# Substitutions in a nanobody against a DUF424 family protein

The surface this nanobody covers is built mostly from β-strands, with a short helical stretch and neighboring loops. It mixes leucine, isoleucine and phenylalanine side chains with polar groups and exposed backbone. It belongs to the target, a DUF424 family protein from a Candidatus Woesearchaeota archaeon.

Target sequence: MFYYKIHESHAGYLIAACDKSICGKTLKSKGLEFHVNPRFYKDKTASPTQMKKLLQIASSANLIGKDVVQLAVDLGLIDKENVIKIQGIPHAQVVVVQL

Starting nanobody: EVQLQASGGGLVQAGGSLRLSCAASGRTLGLAAMAWFRQAPGKEREFVTAIAWNPDVTSYTDSVKGRFTISRDNAKNTVYLEMNSLKPEDTAVYYCATTTSSNYYAWNRPDVYDYWGQGTQVTVSS

In silico complex, binder last:
């Protein structure tokens, strides 16, 4: 299960999504501070099936968490070179262009 | 294509405060991160702080932690640097810059940044 929030951008919708287990945590690595803020990531919940559909219609995505990033990788939406790890947690920002 | 306008610099006594602004104009910044660098006379440009498009992701160089705060207003395409407890060694031209790189660990490298502002002078007197 995932949390997600839809943000409007100039190019369409950005899906901010995270694994439920890490929402609200602050990840720190090498001077970087990444707060998995519920105000950015948590509006609604999604099953893996629902998240797959959401990611396929999004213009872009901001993903944090082992499971949500793996889902996007399995869908072919993420170039593996664009995945970074913050305190061991995968993070990716992707552009998903449909049509 | 992208123009960055830095402002808010000035002369201030040690212990004082300043607030810098960097307004972005033009299009296609997308989900860009923004950073402040500074350059003192005779020195190389050095990283100060950066913020992702998601303002909850920040990085600071050690010498400014606890004194400087970066924030952004995405509706205005503007980034702010609140500088408190200023020291003479903070004297420099402060430059804002932007990148679309998703590698937050590379933020301290000037070569990652695509566009640079003209800079604003900060002078801290004893």
């Amino acid at each position: 299960m995932f949390y997600y929030k839809i943000h409007e951008s100039h190019a369409g919708y950005l899906i901010a999504a995270c694994d439920k287990s890490i929402c609200g945590k602050t990840l720190k690595s090498k001077g970087l501070e990444f707060h998995v803020n519920p105000r950015f990531y948590k509006d609604k919940t999604a099953s893996p099936t629902q998240m797959k559909k959401l990611l396929q219609i999004a213009s872009s995505a901001n993903l944090i968490g082992k499971d949500v990033v793996q889902l996007a990788v399995d869908l072919g939406l993420i170039d593996k070179e664009n995945v970074i790890k913050i305190q061991g947690i995968p993070h990716a920002q992707v552009v998903v262009v449909q049509l | 294509e992208v123009q960055l306008q830095a402002s808010g610099g000035g002369l201030v006594q040690a212990g004082g405060s300043l607030r810098l602004s960097c307004a972005a104009s033009g299009r296609t910044l997308g989900l860009a991160a923004m950073a402040w660098f500074r350059q003192a006379p005779g020195k190389e440009r050095e990283f100060v702080t950066a913020i992702a498009w998601n303002p909850d992701v920040t990085s600071y160089t050690d010498s400014v932690k606890g004194r400087f705060t970066i924030s952004r207003d995405n509706a205005k395409n503007t980034v702010y640097l609140e500088m408190n407890s200023l020291k003479p060694e903070d004297t420099a031209v402060y430059y804002c810059a932007t990148t679309t790189s998703s590698n937050y660990y590379a933020w301290n490298r000037p070569d990652v940044y695509d566009y640079w502002g003209q800079g604003t002078q900060v002078t801290v007197s004893s």

Every structure and effect reported here is computed, not measured. Numbering runs sequentially along each chain rather than following an antibody scheme. Substitutions are always in the binder, and each mutant is built on and compared with the working design, the best so far.

At the start, CDR2 runs alongside target E33 to H35, pairing backbone to backbone. CDR3 lays Y104 and Y105 across the area around target L32, while binder L31 and W53 rest on target L14.

## 1. Y104R

Y104R makes predicted binding much weaker. In CDR3, Y104 packs against target L32, F34, I84, I86 and H91 and hydrogen bonds to H91 and Q93. The arginine mutant has no reliable pose. A flexible, charged side chain is probably a poor substitute for a ring in this largely hydrophobic site. The starting design stays.

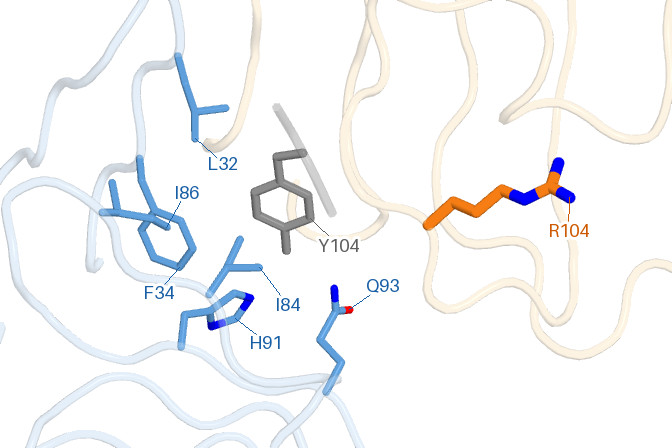
Y104R laid onto the earlier pose near target L32, F34, I84, I86, H91 and Q93, with the old side chain gray, the new one orange and target residues blue. Only one of the repeated predictions is pictured each time, with dashes for its possible hydrogen bonds; only those that persist from model to model count as bonds in the text.

## 2. R27L, W53L, Y104F, W107Y

With R27L, W53L, Y104F and W107Y, predicted affinity is greatly diminished. Binder R27 has no stable contact to lose, but W53 covers target L14 and F40, and W107 covers target L32. Both tryptophans shrink, and position 104 loses its hydroxyl. The mutant cannot be placed with confidence, and no single substitution can be blamed. None is kept.

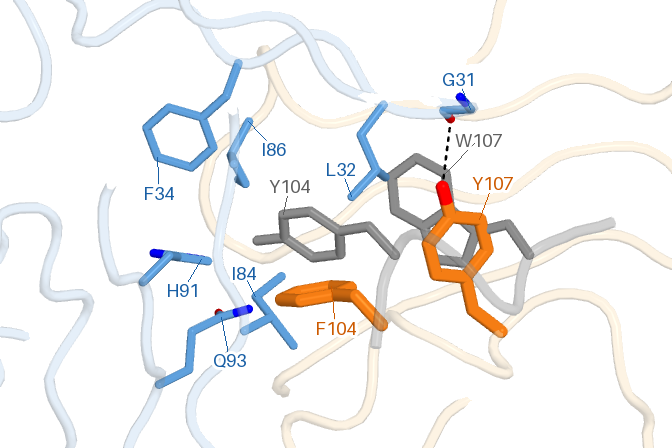
Y104F and W107Y near target G31, L32, F34, I84, I86 and H91.

## 3. R27Y, L31V, N54S, W107K

If we introduce R27Y, L31V, N54S and W107K, we see far looser modelled binding. In the working design, binder L31 meets target L14, N54 meets target F40, and W107 meets target L32. Shortening the first two and replacing the indole with lysine may strip away packing, though there is no dependable pose to confirm it. The set is dropped.

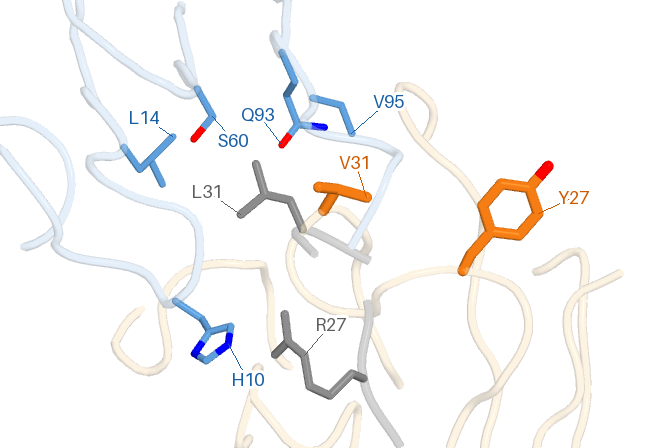
L31V and R27Y with target H10, L14, S60, Q93 and V95.

## 4. S59T, S102V

We try S59T with S102V, and predicted binding drops. S59 in CDR2 hydrogen bonds to the backbone of target G31, while S102 in CDR3 only grazes target N82, I84 and Q93. Both replacements branch at the β-carbon, which could crowd their surroundings or alter the backbone. The mutant's placement is uncertain, and both serines stay.

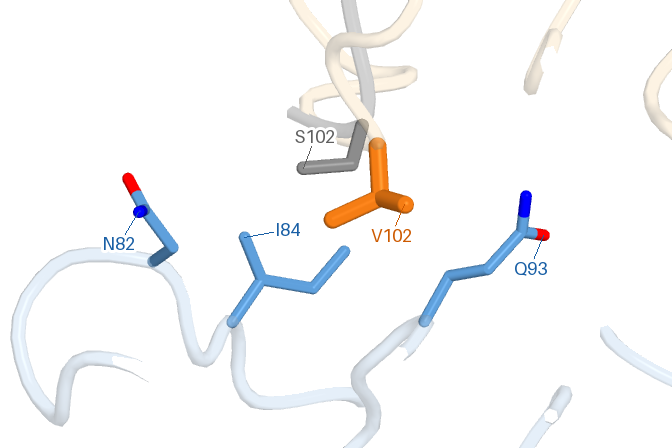
S102V beside target N82, I84 and Q93.

## 5. R27D, N103Y

The R27D, N103Y mutant is set against the working design, and its predicted binding is inferior. Binder R27 makes no lasting target contact, and N103 only brushes target I84. The mutant reverses one charge and adds a bulky ring next to Y104, and it yields no clear pose. The contacts do not explain the loss. The starting design remains.

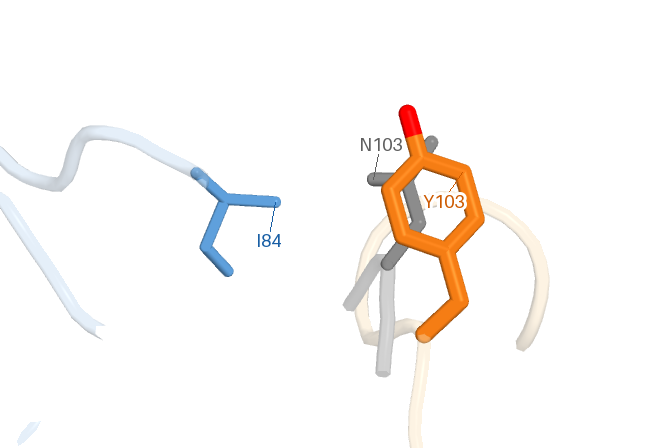
N103Y beside target I84.

## 6. P55Y, T58F

P55Y with T58F makes predicted binding much stronger. P55 in CDR2 has no consistent contact, whereas Y55 packs against target F34, F40, H91 and Q93 and hydrogen bonds to Q93. Tyrosine suits such a site, offering a ring to the aromatic residues and a hydroxyl to the amide. F58 keeps the threonine's backbone pairing with target E33 and also packs against it.

Elsewhere, Y105 gains target I84, W53 and N54 leave target F40, and D56 stops packing on target N37. The new contacts suggest that Y55 contributes most, but the substitutions are not separated. Both enter the working design.

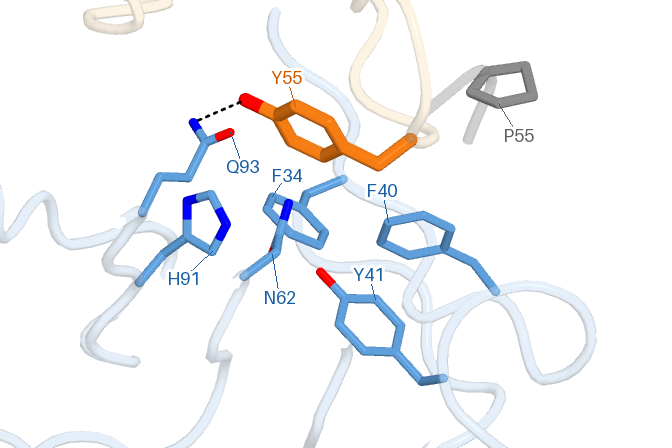
P55Y, with the old binder laid onto the new pose, among target F34, F40, Y41, N62, H91 and Q93.

## 7. V57A

With V57A, predicted affinity is sharply diminished. The alanine still touches target F34, as the valine does. Y104 picks up target H91, but S59 loses its packing on target L32 and Y105 its packing on target S29. Valine buries more surface and favors an extended backbone, so it probably both covers F34 better and steadies the CDR2 strand. V57 stays.

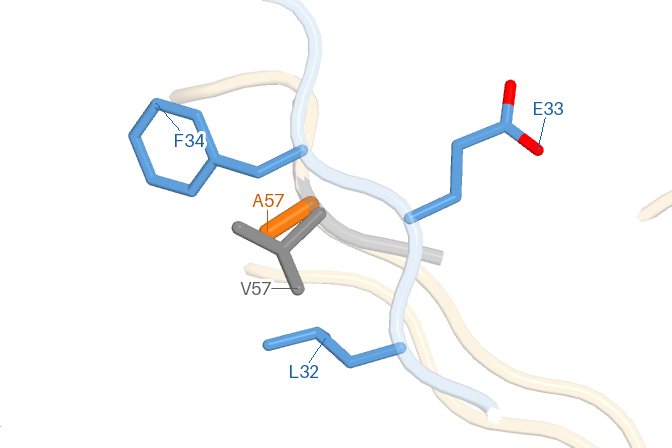
V57A against target L32, E33 and F34.

## 8. D56E, S59M

If we introduce D56E and S59M, modelled binding becomes far looser. D56 pairs with the backbone of target H35 and hydrogen bonds to target N37, and S59 now rests on target L32. Glutamate keeps the charge but may overshoot N37, while methionine adds bulk at the other end of the strand. With no credible pose, either could be responsible, and neither is kept.

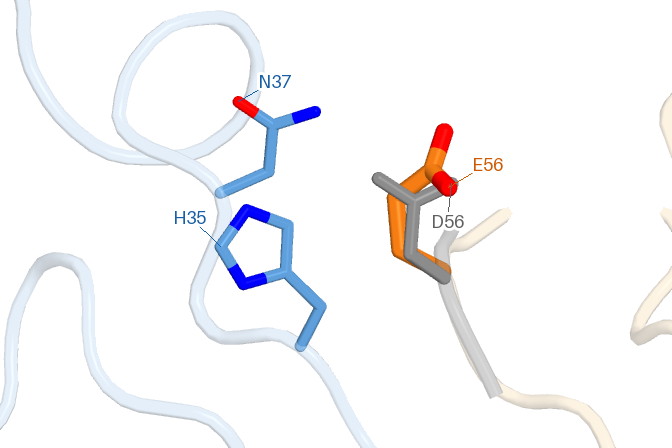
D56E beside target H35 and N37.

## 9. L29F, Y55P, Y105G, A106K

We try L29F, Y55P, Y105G and A106K, and predicted binding drops steeply. Binder L29 and A106 contribute little or no contact. Y55, however, fills the site by target F34 and F40, and Y105 packs on target S29, L32 and I84, with hydrogen bonds to S29 and the K85 backbone. Removing both rings plausibly explains why no firm pose emerges. The working design is unchanged.

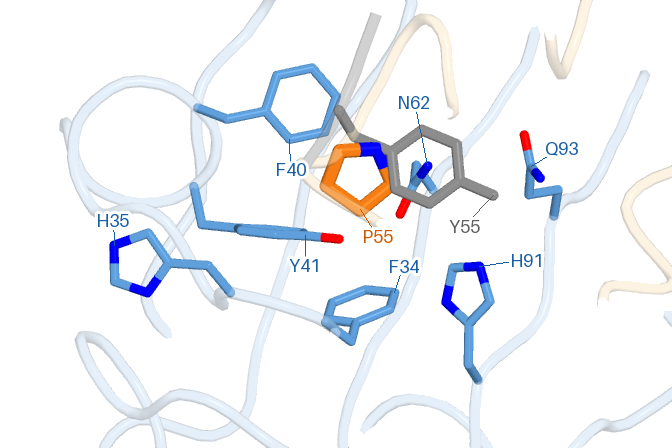
Y55P among target F34, H35, F40, Y41, N62, H91 and Q93.

## 10. Y55S, S59D, Y104S, Y105W

The Y55S, S59D, Y104S, Y105W mutant proves far inferior in predicted binding. Serines at 55 and 104 are too short to replace the rings against target F34. Aspartate brings a charge next to target L32, and tryptophan changes the shape of the group that reaches the target K85 backbone. Any of these could contribute, and the pose is unresolved. The mutant is discarded.

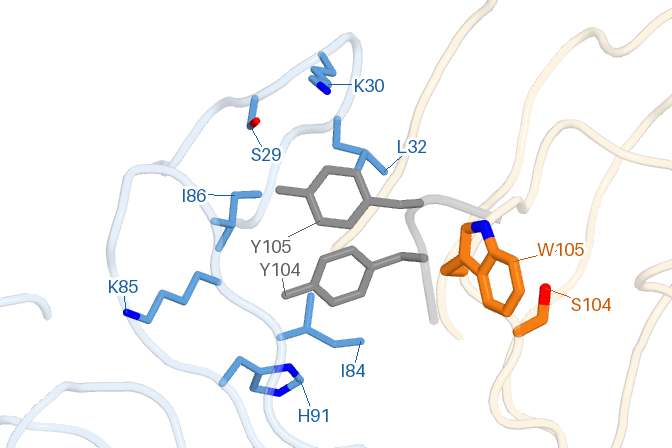
Y105W and Y104S laid onto the earlier pose near target S29, K30, L32, I84, K85, I86 and H91.

## 11. S102A, N103D, Y104K, Y105R

S102A, N103D, Y104K and Y105R together make predicted binding much weaker. This CDR3 stretch covers target L32, F34 and I84, with N103 now packing on I84 and S102 at the margin. The mutant puts three charged side chains over that hydrophobic patch and has no trustworthy pose. Burying charge there is probably costly, as Y104R also suggests. Nothing carries forward.

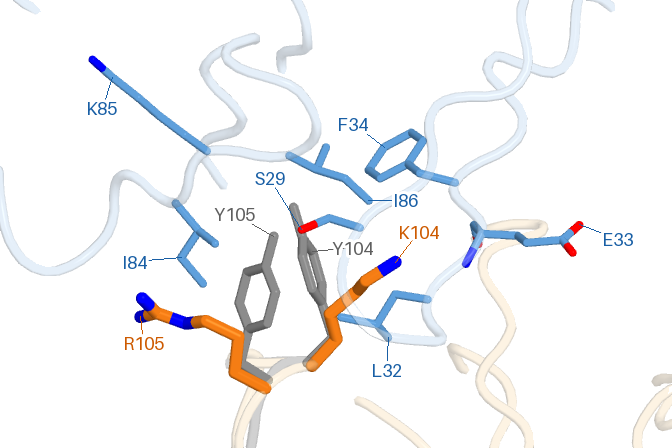
Y105R and Y104K laid onto the earlier pose near target S29, L32, E33, F34, I84, K85 and I86.

## 12. L29F

With L29F, predicted affinity improves over the working design. Binder L29, in CDR1, just reaches target A11, and F29 has no persistent target contact, so the contacts do not explain the gain. The ring might help shape the loop from within. This suggests that the loss in mutant 9 came from its other substitutions. F29 joins the working design.

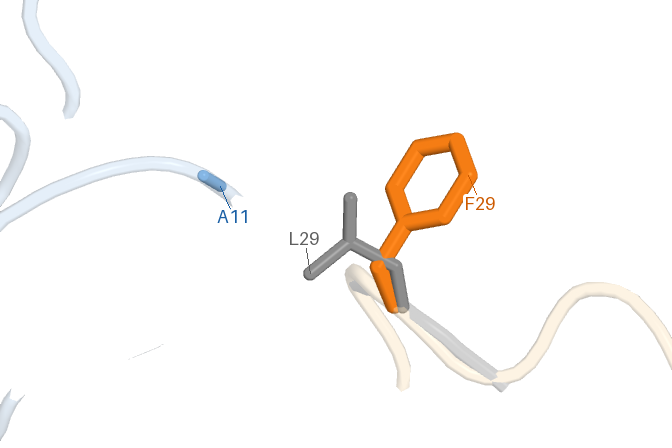
L29F with target A11.

## 13. Y55E, F58Y, S59D, Y105F

If we introduce Y55E, F58Y, S59D and Y105F, we see far looser modelled binding. Glutamate replaces the ring against target F34 and F40, and aspartate arrives near target L32 and the acidic E33. Position 58 gains a hydroxyl beside E33, while 105 loses the one available to target S29 and K85. The new charges are plausible causes, but the pose is uncertain and nothing is isolated. The set is dropped.

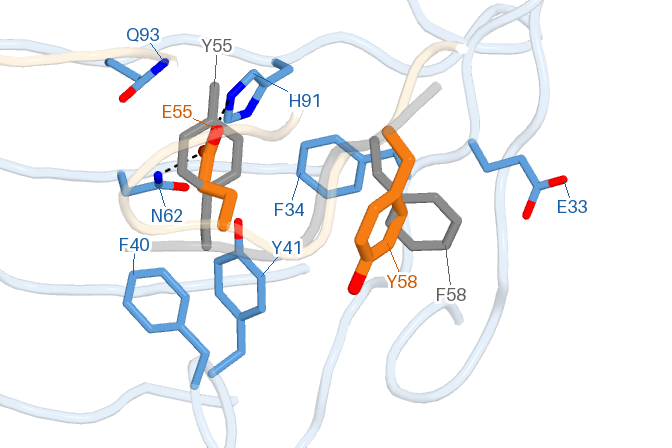
Y55E and F58Y near target E33, F34, F40, Y41, N62, H91 and Q93.

## 14. D56Y, Y104W

We try D56Y with Y104W, and predicted binding falls a long way. D56Y removes the short carboxylate beside target N37. Y104 currently packs on target L32, F34 and I84 and hydrogen bonds to H91, and an indole may be too large for that space. No convincing pose is available to distinguish these explanations. Neither substitution is kept.

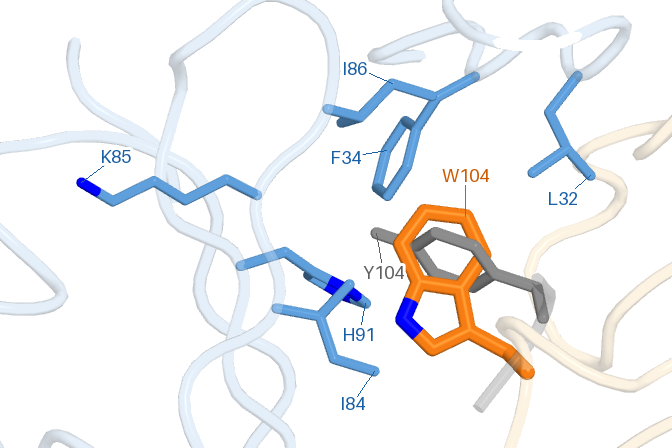
Y104W laid onto the earlier pose near target L32, F34, I84, K85, I86 and H91.

## 15. S59R, S101N, Y104F, A106S

The S59R, S101N, Y104F, A106S mutant is set against the working design, and its predicted binding is superior. F104 gives up the hydrogen bond to target H91 but packs on H91 and I86 as well as L32, F34 and I84. R59 rests on target L32, as the serine did. Positions 101 and 106 stay clear of the target, and Y105 loses its packing and hydrogen bond with target S29.

A nonpolar ring may sit better at 104, although the credit cannot be divided. Y104F also appears in mutant 2, so it seems unlikely to be the sole cause of that loss. All four substitutions enter the working design.

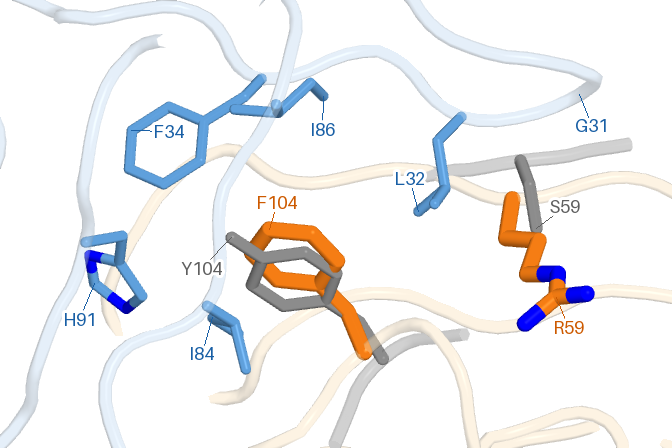
Y104F and S59R near target G31, L32, F34, I84, I86 and H91.

## 16. F29L, N54R, Y55R, Y105F

F29L, N54R, Y55R and Y105F make predicted binding much weaker. F29L undoes an earlier gain. N54 only skims target L14 and F40, but Y55 is set against target F34, F40, H91 and Q93, where added positive charge probably fits poorly. Y105F removes the hydroxyl that likely bonds to the target K85 backbone. The mutant has no reliable pose and is set aside.

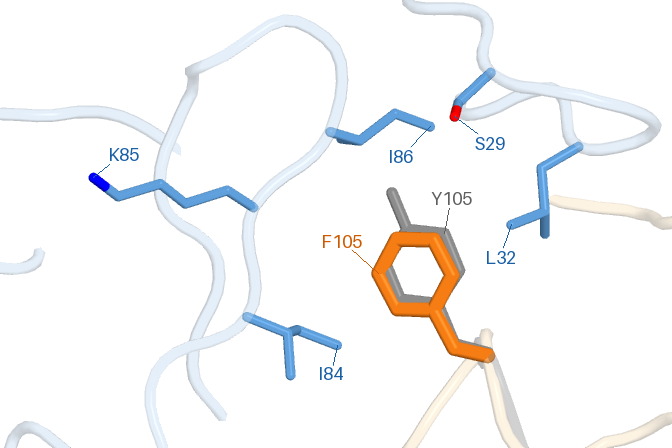
Y105F laid onto the earlier pose near target S29, L32, I84, K85 and I86.

## 17. R59Q

With R59Q, predicted affinity stays about the same. Glutamine packs on target L32 as arginine does, so the positive charge appears unnecessary. Y105 gains packing on target K30, while framework Y60 loses its backbone hydrogen bond with target G31. The working design keeps R59.

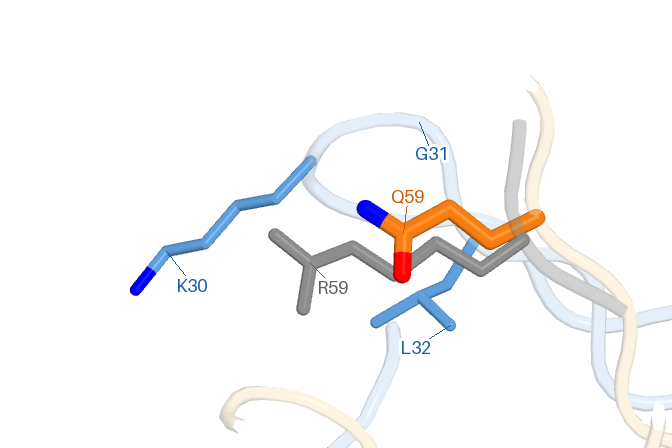
R59Q beside target K30, G31 and L32.

## The best design and what the target wants

Mutant 15 is the best overall, carrying L29F, P55Y, T58F, S59R, S101N, Y104F and A106S. Its interface is modelled with confidence, and its predicted binding is far better than the start's.

Final nanobody: EVQLQASGGGLVQAGGSLRLSCAASGRTFGLAAMAWFRQAPGKEREFVTAIAWNYDVFRYTDSVKGRFTISRDNAKNTVYLEMNSLKPEDTAVYYCATTTNSNFYSWNRPDVYDYWGQGTQVTVSS

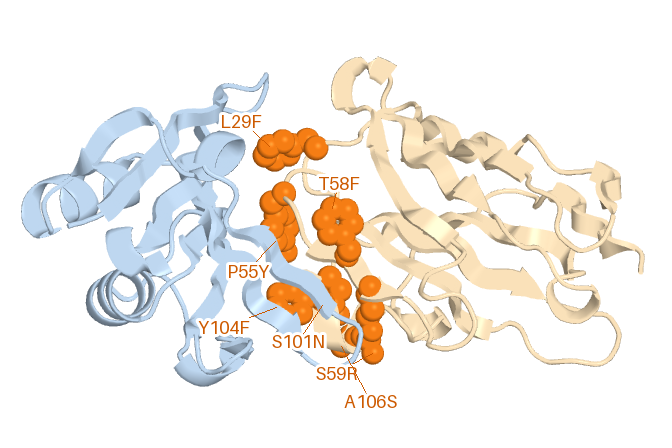
The whole final complex, with the target pale blue, the binder pale orange and side chains that differ from the start as orange spheres.

The predictions favor a CDR2 that pairs like a strand, with binder D56, F58 and the adjoining Y60 bonding to the backbone of target H35, E33 and G31. Along it, they favor tyrosine at 55 for target F34, F40, H91 and Q93, a short aspartate at 56 for target N37, and valine at 57 over target F34. Position 59 accepts arginine or glutamine against target L32.

In CDR3, they favor a six-membered aromatic ring at 104 for target L32, F34, I84, I86 and H91, with N103 against target I84 and Y105 reaching the target K85 backbone. Phenylalanine at binder 29 is preferred to leucine despite making no lasting contact.

The clearest things to avoid are arginine at 104 and alanine at 57, each tested alone. Replacing Y55, D56 or Y105, or putting aspartate at 59, also accompanies large predicted losses, though only in combination with other substitutions.